# Design review: a minibinder against an archaeal cupin

The binder covers a largely nonpolar face of β-strands, bordered by more polar loops, on an archaeal cupin type-2 domain-containing protein. It is a 92-residue helical minibinder, and its first two helices lie across this face. All structures here are predictions and all outcomes come from comparing predicted interfaces, with nothing measured.

Target sequence: MRKVKPSKLKWQDTGHGYSRKVLMLVNNSVKKTCKVQFVSILPNTTVITHYHKGQSELEYVLTGSGTVRSGKQIIRLRPGTMFIVEPDERHEVKSGRKGLLLFVTKANYSDDTEWLE

Starting binder: SDDEEVLEKFAQMMQVLLAMYSAFRNDPKVQKILEKQARSLISKFKEFLEDGDPSKIKKQIKSTKKVLQKIAKKYFGKGSAKEFLFPFFLFN

The predicted pose of the binder on its target:
Amino acid sequence: MRKVKPSKLKWQDTGHGYSRKVLMLVNNSVKKTCKVQFVSILPNTTVITHYHKGQSELEYVLTGSGTVRSGKQIIRLRPGTMFIVEPDERHEVKSGRKGLLLFVTKANYSDDTEWLE
Amino acid sequence: SDDEEVLEKFAQMMQVLLAMYSAFRNDPKVQKILEKQARSLISKFKEFLEDGDPSKIKKQIKSTKKVLQKIAKKYFGKGSAKEFLFPFFLFN
Repeated sequence: MRKVKPSKLKWQDTGHGYSRKVLMLVNNSVKKTCKVQFVSILPNTTVITHYHKGQSELEYVLTGSGTVRSGKQIIRLRPGTMFIVEPDERHEVKSGRKGLLLFVTKANYSDDTEWLE
Repeated sequence: SDDEEVLEKFAQMMQVLLAMYSAFRNDPKVQKILEKQARSLISKFKEFLEDGDPSKIKKQIKSTKKVLQKIAKKYFGKGSAKEFLFPFFLFN
């Protein structure tokens, strides 16, 4: 039995103001790929409006503060905040002074992202 | 390994939860139950990542599966929920 140590996994810079640390990719015959990851957003950073075709995701705030905007809806982000991004839902995330550390699970993960700005 | 199995089962369970969130988006009572399960899973998964002990997260995954199966049975045949959820239960 081996202990899983997230500190030993590497951060991957996305070039969009955030980094990710992939914990698991799981393929299944019905819903393709599920991706589980940490996401770290730099302080005072905007992850510009984007969406993912066919992909949904659950995001959970571990540390930090910020906002997520989808159309007319704005959700304030604090530790323990949980929100869901629906397939094709345009959203923008802004981090506060301490940045954001997020736990993210993606269903029907696709390798494409449509950036709108 | 046992850790890889936990990660896979956790990821699969979160995927089922996301599917059910979508299927029951207009049912506030079901939405509340799903949120409670997701928060419990995330909490136990965080503990697993910190101490490496899979026992609590494995137990939570089993408990959440039973809750989701009960919801699916109660609402079986209610259109898109049935069609969307059925394939997930085939591999569980």

Each trial alters the incumbent, the best design so far.

## Trial 1: tryptophan in place of Ala11

Binder Ala11, in helix 1, rests against target Val26 and Cys34. Tryptophan here is predicted to be detrimental to binding, and the starting design stays. The variant has no reliable pose, possibly because an indole cannot fit where a methyl group sits.

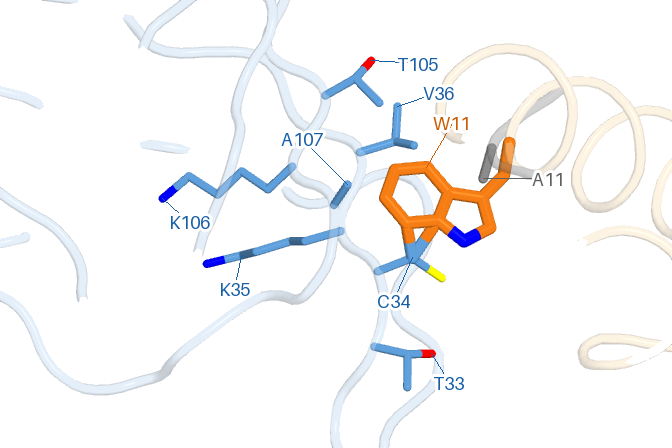
Tryptophan in place of Ala11 near target Cys34, Val36, Thr105 and Ala107, with the old side chain gray, the new one orange and target residues blue. These views use one predicted model apiece and draw its polar contacts as dashes; a bond that most other predictions lack is treated as absent in the text.

## Trial 2: serine in place of Asp2, lysine in place of Ile42

Binder Asp2 grazes target Met1, while Ile42, in helix 2, lies against target Tyr60 and Phe103. In simulations, the variant is predicted to bind less favorably than the incumbent and is dropped. Its placement is uncertain. Burying a charge against aromatic rings is the likelier cost, though the changes are not separated.

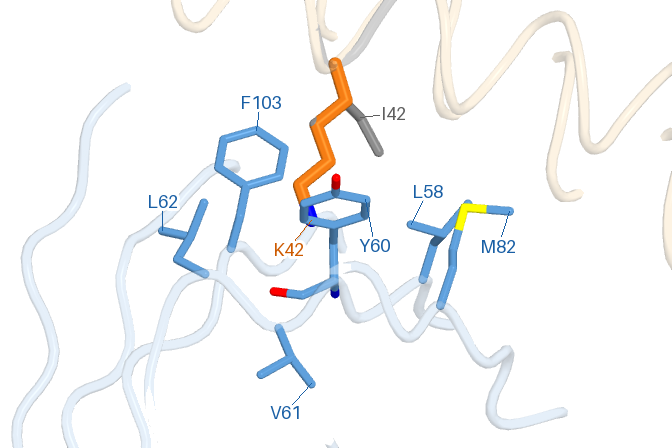
Lysine in place of Ile42, overlaid on the earlier pose, near target Tyr60 and Phe103.

## Trial 3: lysine in place of both Glu8 and Phe86

Binder Glu8, in helix 1, skims target Met24 and Val26; Phe86, in binder helix 4, has no stable target contact. In silico, predicted affinity improves over the incumbent, and both changes carry forward. Lys8 leans on target Val26, probably through its methylene chain, while Lys86 stays free and binder Asp3 loses a hydrogen bond to the target Lys3 backbone. Neither lysine can be credited alone.

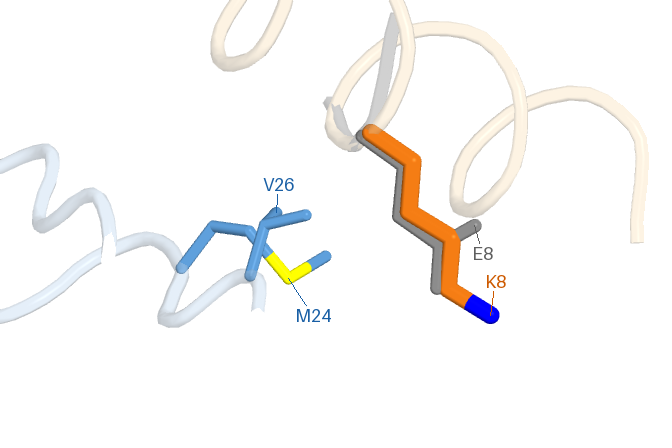
Lysine in place of Glu8, with target Met24 and Val26.

## Trial 4: tyrosine in place of Lys8, valine in place of Leu49

Binder Lys8 meets target Val26, and Leu49, in helix 2, meets target Pro6 and Phe38. Following these changes, the binder is predicted to bind about as strongly as before, so the incumbent stays. Tyr8 adds target Asn28, whereas the shorter Val49 keeps only target Pro6. Gains and losses may cancel.

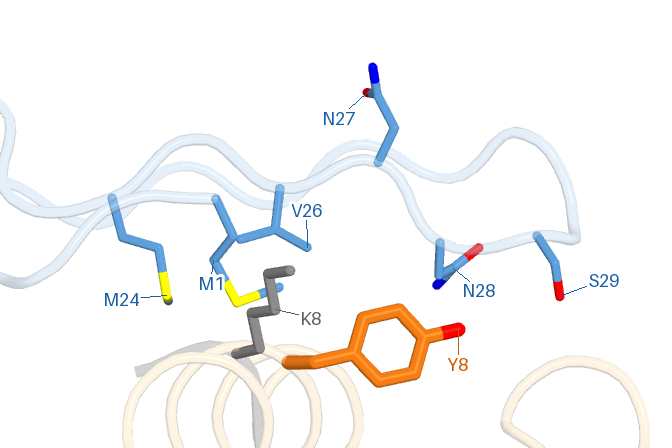
Tyrosine in place of Lys8, with target Met24, Val26 and Asn28.

## Trial 5: asparagine in place of Leu18, tryptophan in place of Ala38

Binder Leu18, in helix 1, nestles among target Glu57, Leu58, Ile84 and Ala107; Ala38, in helix 2, faces target Met82. With these changes, affinity is expected to fall sharply, and neither is kept. No dependable pose emerges. An amide stripped of water in a nonpolar patch, or an indole crowding the methionine, could be responsible.

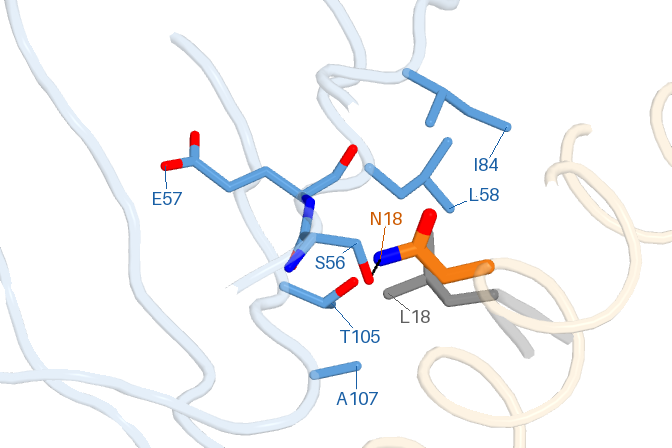
Asparagine in place of Leu18, with target Glu57, Leu58, Ile84 and Ala107.

## Trial 6: tyrosine in place of Asp3, tryptophan in place of Leu7

Early in helix 1, binder Asp3 brushes target Arg2 and Val4, and Leu7 sits on target Val4 and Met24. Think of this pair as a predicted downgrade to binding; the incumbent stands. The complex is too uncertain to read, but two large rings may overcrowd this end of the helix.

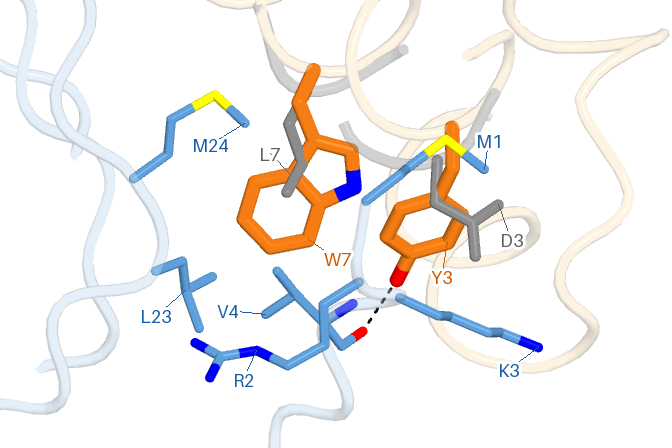
Tryptophan in place of Leu7 and tyrosine in place of Asp3, with target Arg2, Val4 and Met24.

## Trial 7: methionine in place of Gln15, isoleucine in place of Leu18

Binder Gln15, in helix 1, hydrogen-bonds to target Asn28 and the Lys32 backbone and touches Cys34 and Ala107. Binder Leu18 contacts target Glu57, Leu58, Ile84 and Ala107. Applied together, the changes are predicted to be beneficial, and both are adopted.

Met15 keeps the packing without the hydrogen bonds, and Ile18 settles on target Leu58, Thr105 and Ala107. Nonpolar side chains may suit this stretch because they cost less to remove from water, but the separate contributions are unknown.

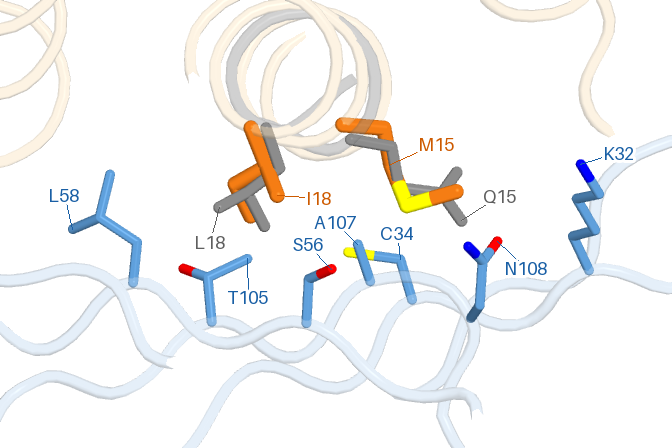
Methionine in place of Gln15 and isoleucine in place of Leu18, with target Cys34, Leu58, Thr105 and Ala107.

## Trial 8: histidine in place of Phe10

Binder Phe10, in helix 1, presses on target Met24, Val36 and Phe103. The histidine variant is predicted to bind less favorably than the incumbent and is set aside. His10 only grazes target Phe103, suggesting that a smaller, polar ring cannot fill this hydrophobic site.

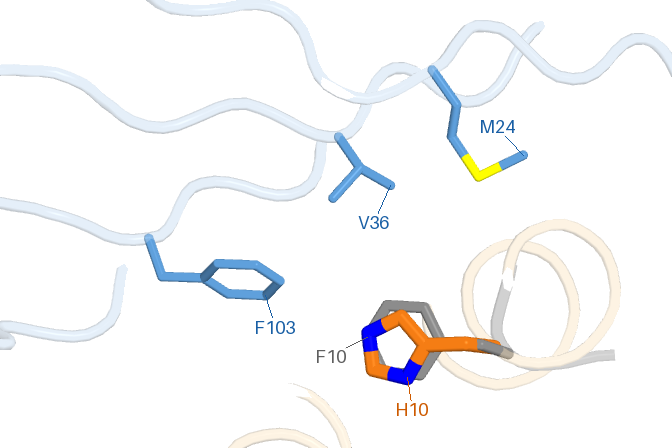
Histidine in place of Phe10, with target Met24, Val36 and Phe103.

## Trial 9: asparagine in place of Glu4, leucine in place of Phe10

Binder Glu4 touches target Met1, and Phe10 spans target Met24, Val36 and Phe103. Computed affinity declines relative to the incumbent, which stays. Asn4 hydrogen-bonds to the target Arg2 backbone, but Leu10 hardly reaches target Phe103. Alongside the histidine result, this suggests that position 10 needs size as well as hydrophobicity, although Asn4 may share the blame.

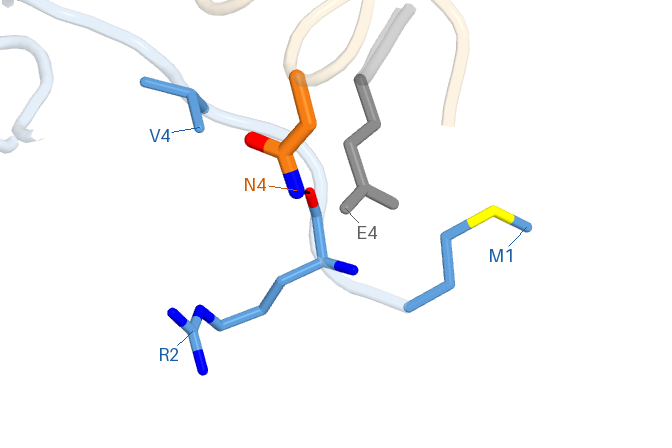
Asparagine in place of Glu4, with target Met1, Arg2 and Val4.

## Trial 10: glutamate in place of Ile42

Binder Ile42 lies against target Tyr60 and Phe103. Following this change, the binder is predicted to bind far more weakly, and isoleucine stays. No trustworthy pose results. A carboxylate would probably lose its water here without finding a countercharge, consistent with the earlier lysine variant.

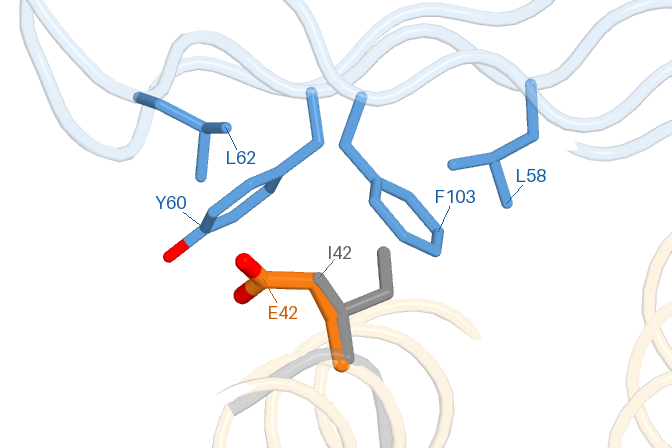
Glutamate in place of Ile42, overlaid on the earlier pose, with target Leu58, Tyr60, Leu62 and Phe103.

## Trial 11: phenylalanine in place of Tyr21

Binder Tyr21, late in helix 1, covers target Leu58, Met82 and Ile84. With phenylalanine there, affinity is expected to increase greatly, and the variant becomes the incumbent.

The ring keeps the same partners, and binder Arg39 gains a hydrogen bond to target Tyr60, though binder Ala11 and Met14 lose some packing. Only a hydroxyl is removed, so the gain plausibly comes from no longer burying a polar group on a hydrophobic patch.

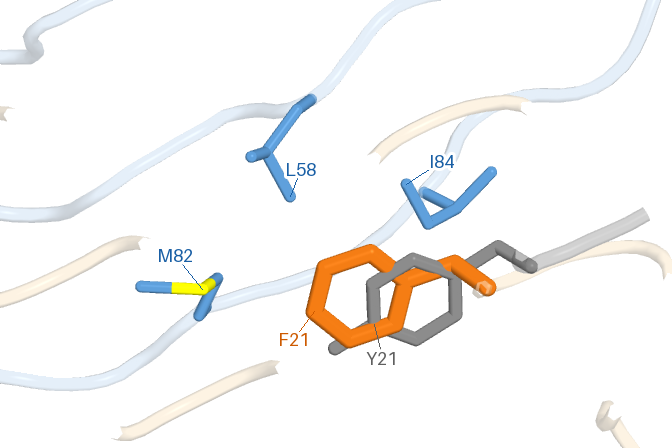
Phenylalanine in place of Tyr21, with target Leu58, Met82 and Ile84.

## Trial 12: threonine in place of Asp51, isoleucine in place of Pro87

Binder Asp51, in helix 2, has no lasting target contact; Pro87, in helix 4, brushes target Ser29. The pair amounts to a large downgrade in predicted binding and is discarded. Neither new residue engages the target, yet hydrogen bonds from binder Ser22 to target Glu86 and binder Arg39 to target Tyr60 disappear. An indirect effect on the binder's shape is possible.

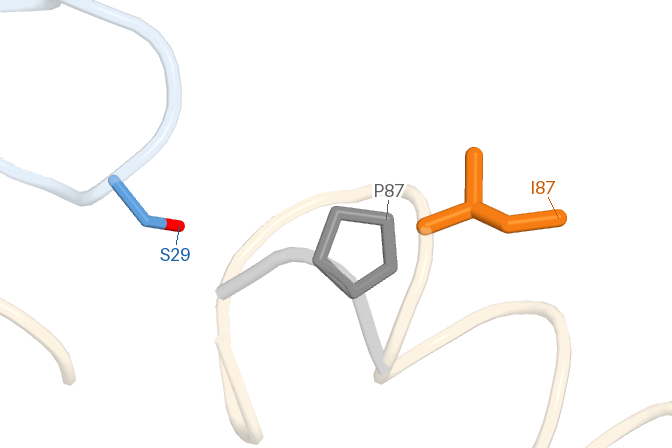
Isoleucine in place of Pro87, with target Ser29.

## Trial 13: phenylalanine in place of Gln12, glutamine in place of Phe91

Neither binder Gln12, in helix 1, nor Phe91, in its terminal loop, steadily touches the target. These changes are predicted to be detrimental and are not kept. Phe12 reaches target Val26 and Asn28, and Gln91 skims target Ser29. Binder Phe10 meanwhile loses target Met24, which might offset the new packing.

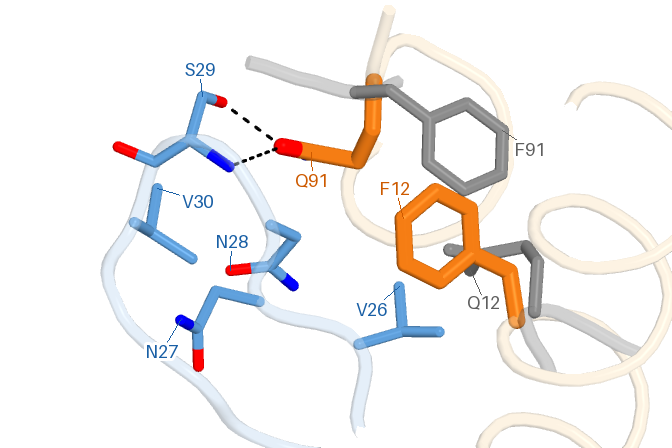
Phenylalanine in place of Gln12 and glutamine in place of Phe91, with target Val26, Asn28 and Ser29.

## Trial 14: isoleucine in place of Pro87, glutamine in place of Phe91

Binder Pro87 lightly touches target Ser29, while binder Phe91 has no regular target partner. In simulations, the variant's computed binding is less favorable than that of the incumbent, which remains. Ile87 grazes target Val30 and Gln91 grazes target Ser29; such faint contacts do not explain the decline.

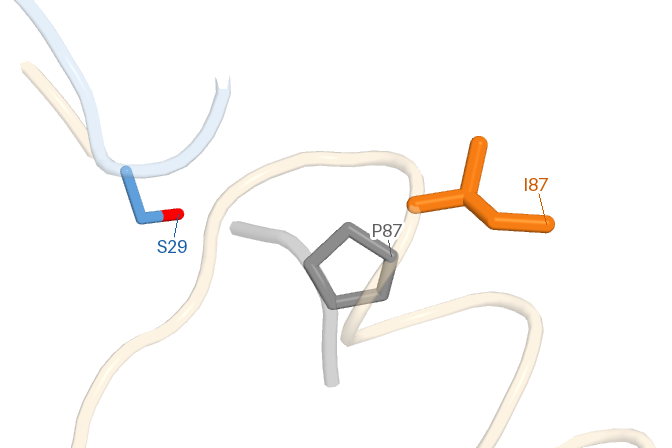
Isoleucine in place of Pro87, shown with target Ser29.

## Trial 15: glutamate in place of Tyr75, isoleucine in place of Pro87

Binder Tyr75, in helix 3, makes no stable target contact, and Pro87 just reaches target Ser29. Predicted affinity falls far below the incumbent's, and both changes are dropped. Neither replacement holds the target, and binder Arg39 again loses its hydrogen bond to target Tyr60. Every Ile87 variant fares worse, hinting that proline's backbone constraint matters, but that change is never tested alone.

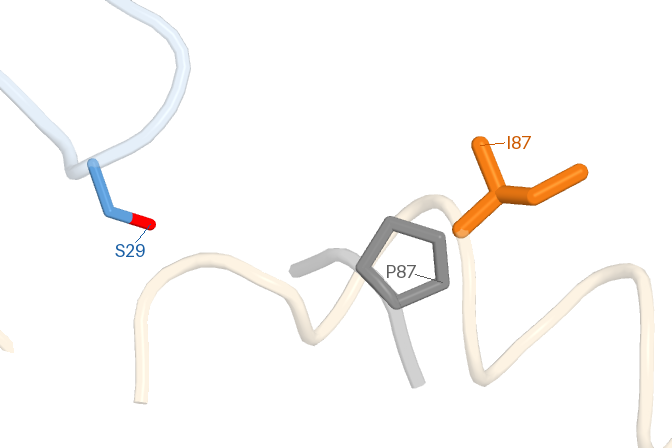
Isoleucine in place of Pro87, with Ser29 of the target.

## Trial 16: threonine in place of Asp51, asparagine in place of Leu90

Binder Asp51 lacks a steady target partner, and Leu90, in the terminal loop, skims target Ser29. Following these changes, modelled binding is weaker, so the incumbent holds. Asn90 forms a backbone-to-backbone hydrogen bond with target Ser29, and binder Ala11 regains target Val26. These added contacts leave the loss unexplained.

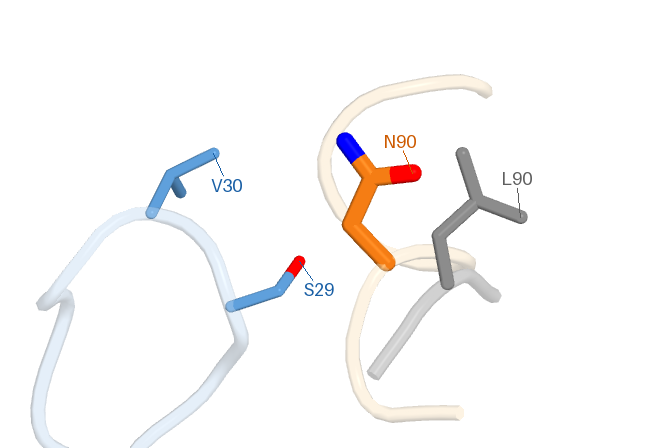
Asparagine in place of Leu90, with target Ser29 and Val30.

## Trial 17: asparagine in place of Ile18, glutamine in place of Arg25

Binder Ile18 sits on target Leu58, Thr105 and Ala107; Arg25, in the loop after helix 1, forms a salt bridge with target Glu86. With both replaced, affinity is expected to decrease steeply, and the variant is rejected. It cannot be placed reliably. Both Asn18 variants fare far worse, suggesting that polarity is costly there, though losing arginine's charge may also contribute.

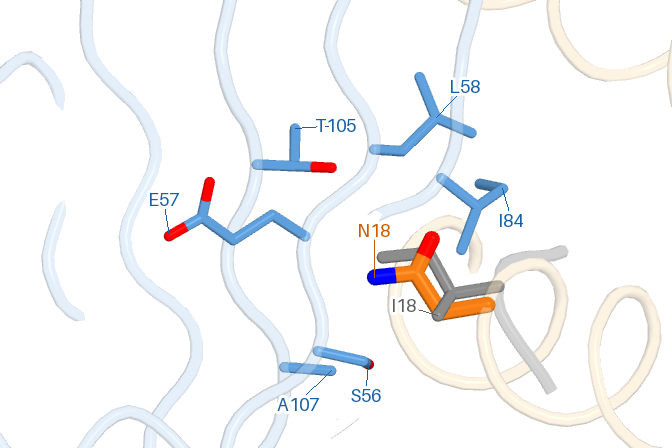
Asparagine in place of Ile18, with target Leu58, Thr105 and Ala107.

## Trial 18: phenylalanine in place of Gln12

Binder Gln12, which has no persistent target contact, now changes alone. Think of this as a predicted downgrade; glutamine stays. Phe12 rests on target Asn28 and binder Ala11 regains target Val26, so lost contacts are no explanation. A nonpolar ring may be poorly suited to this polar edge.

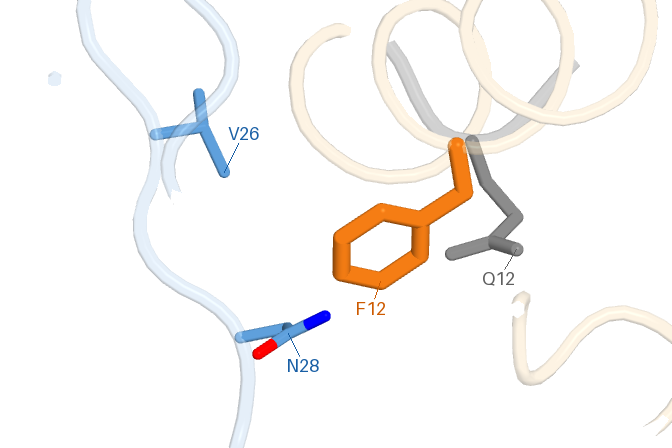
Phenylalanine in place of Gln12, with target Val26 and Asn28.

## Trial 19: leucine in place of Ile42, tyrosine in place of Phe48

In helix 2, binder Ile42 contacts target Tyr60 and Phe103, and Phe48 lies along target Lys3. The pair is predicted to be strongly detrimental and is not adopted. Leu42 keeps both aromatic partners, but Tyr48 disengages, the pose shifts and helix 1 contacts rearrange. Either the altered branching or the added hydroxyl could cause this.

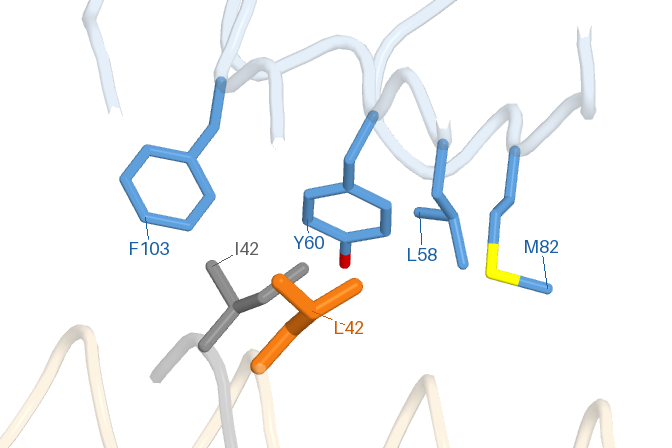
Leucine in place of Ile42, with target Leu58, Tyr60, Met82 and Phe103.

## The final design and what the target wants

The overall best is the trial 11 design, predicted to bind far better than the start, with a confidently modelled interface. It carries lysine in place of Glu8 and Phe86, methionine in place of Gln15, isoleucine in place of Leu18 and phenylalanine in place of Tyr21.

Final binder: SDDEEVLKKFAQMMMVLIAMFSAFRNDPKVQKILEKQARSLISKFKEFLEDGDPSKIKKQIKSTKKVLQKIAKKYFGKGSAKEFLKPFFLFN

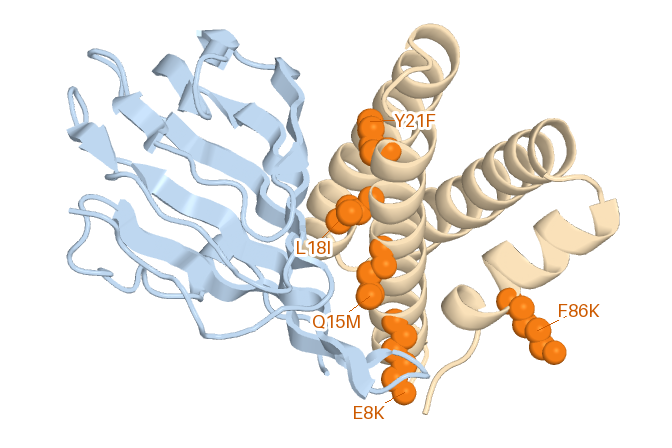
The final complex, with the target pale blue, the binder pale orange and side chains that differ from the start as orange spheres.

The predictions favor closely fitted nonpolar side chains across the target's strands. Single changes give the clearest support for phenylalanine at binder position 21, against target Leu58, Met82 and Ile84; phenylalanine at 10, against target Met24 and Phe103; isoleucine at 42, against target Tyr60 and Phe103; and a small residue at 11, beside target Cys34. Paired changes support methionine at 15 and isoleucine at 18, around target Ala107.

The favored design also keeps polar links at the border, from binder Ser22 and Arg25 to target Glu86, and from binder Arg39 to target Tyr60 and the Gly80 backbone, though none is tested alone.

In the binder, the predictions argue against charge at 42, polar groups at 10, 18 and 21, and large rings at 11 and 12. Less certainly, they favor leaving Leu7, Ala38, Phe48, Asp51 and Pro87 alone. Added contacts with the target's Asn28 and Ser29 bring no predicted gain in these trials, so the fit on the hydrophobic face deserves priority.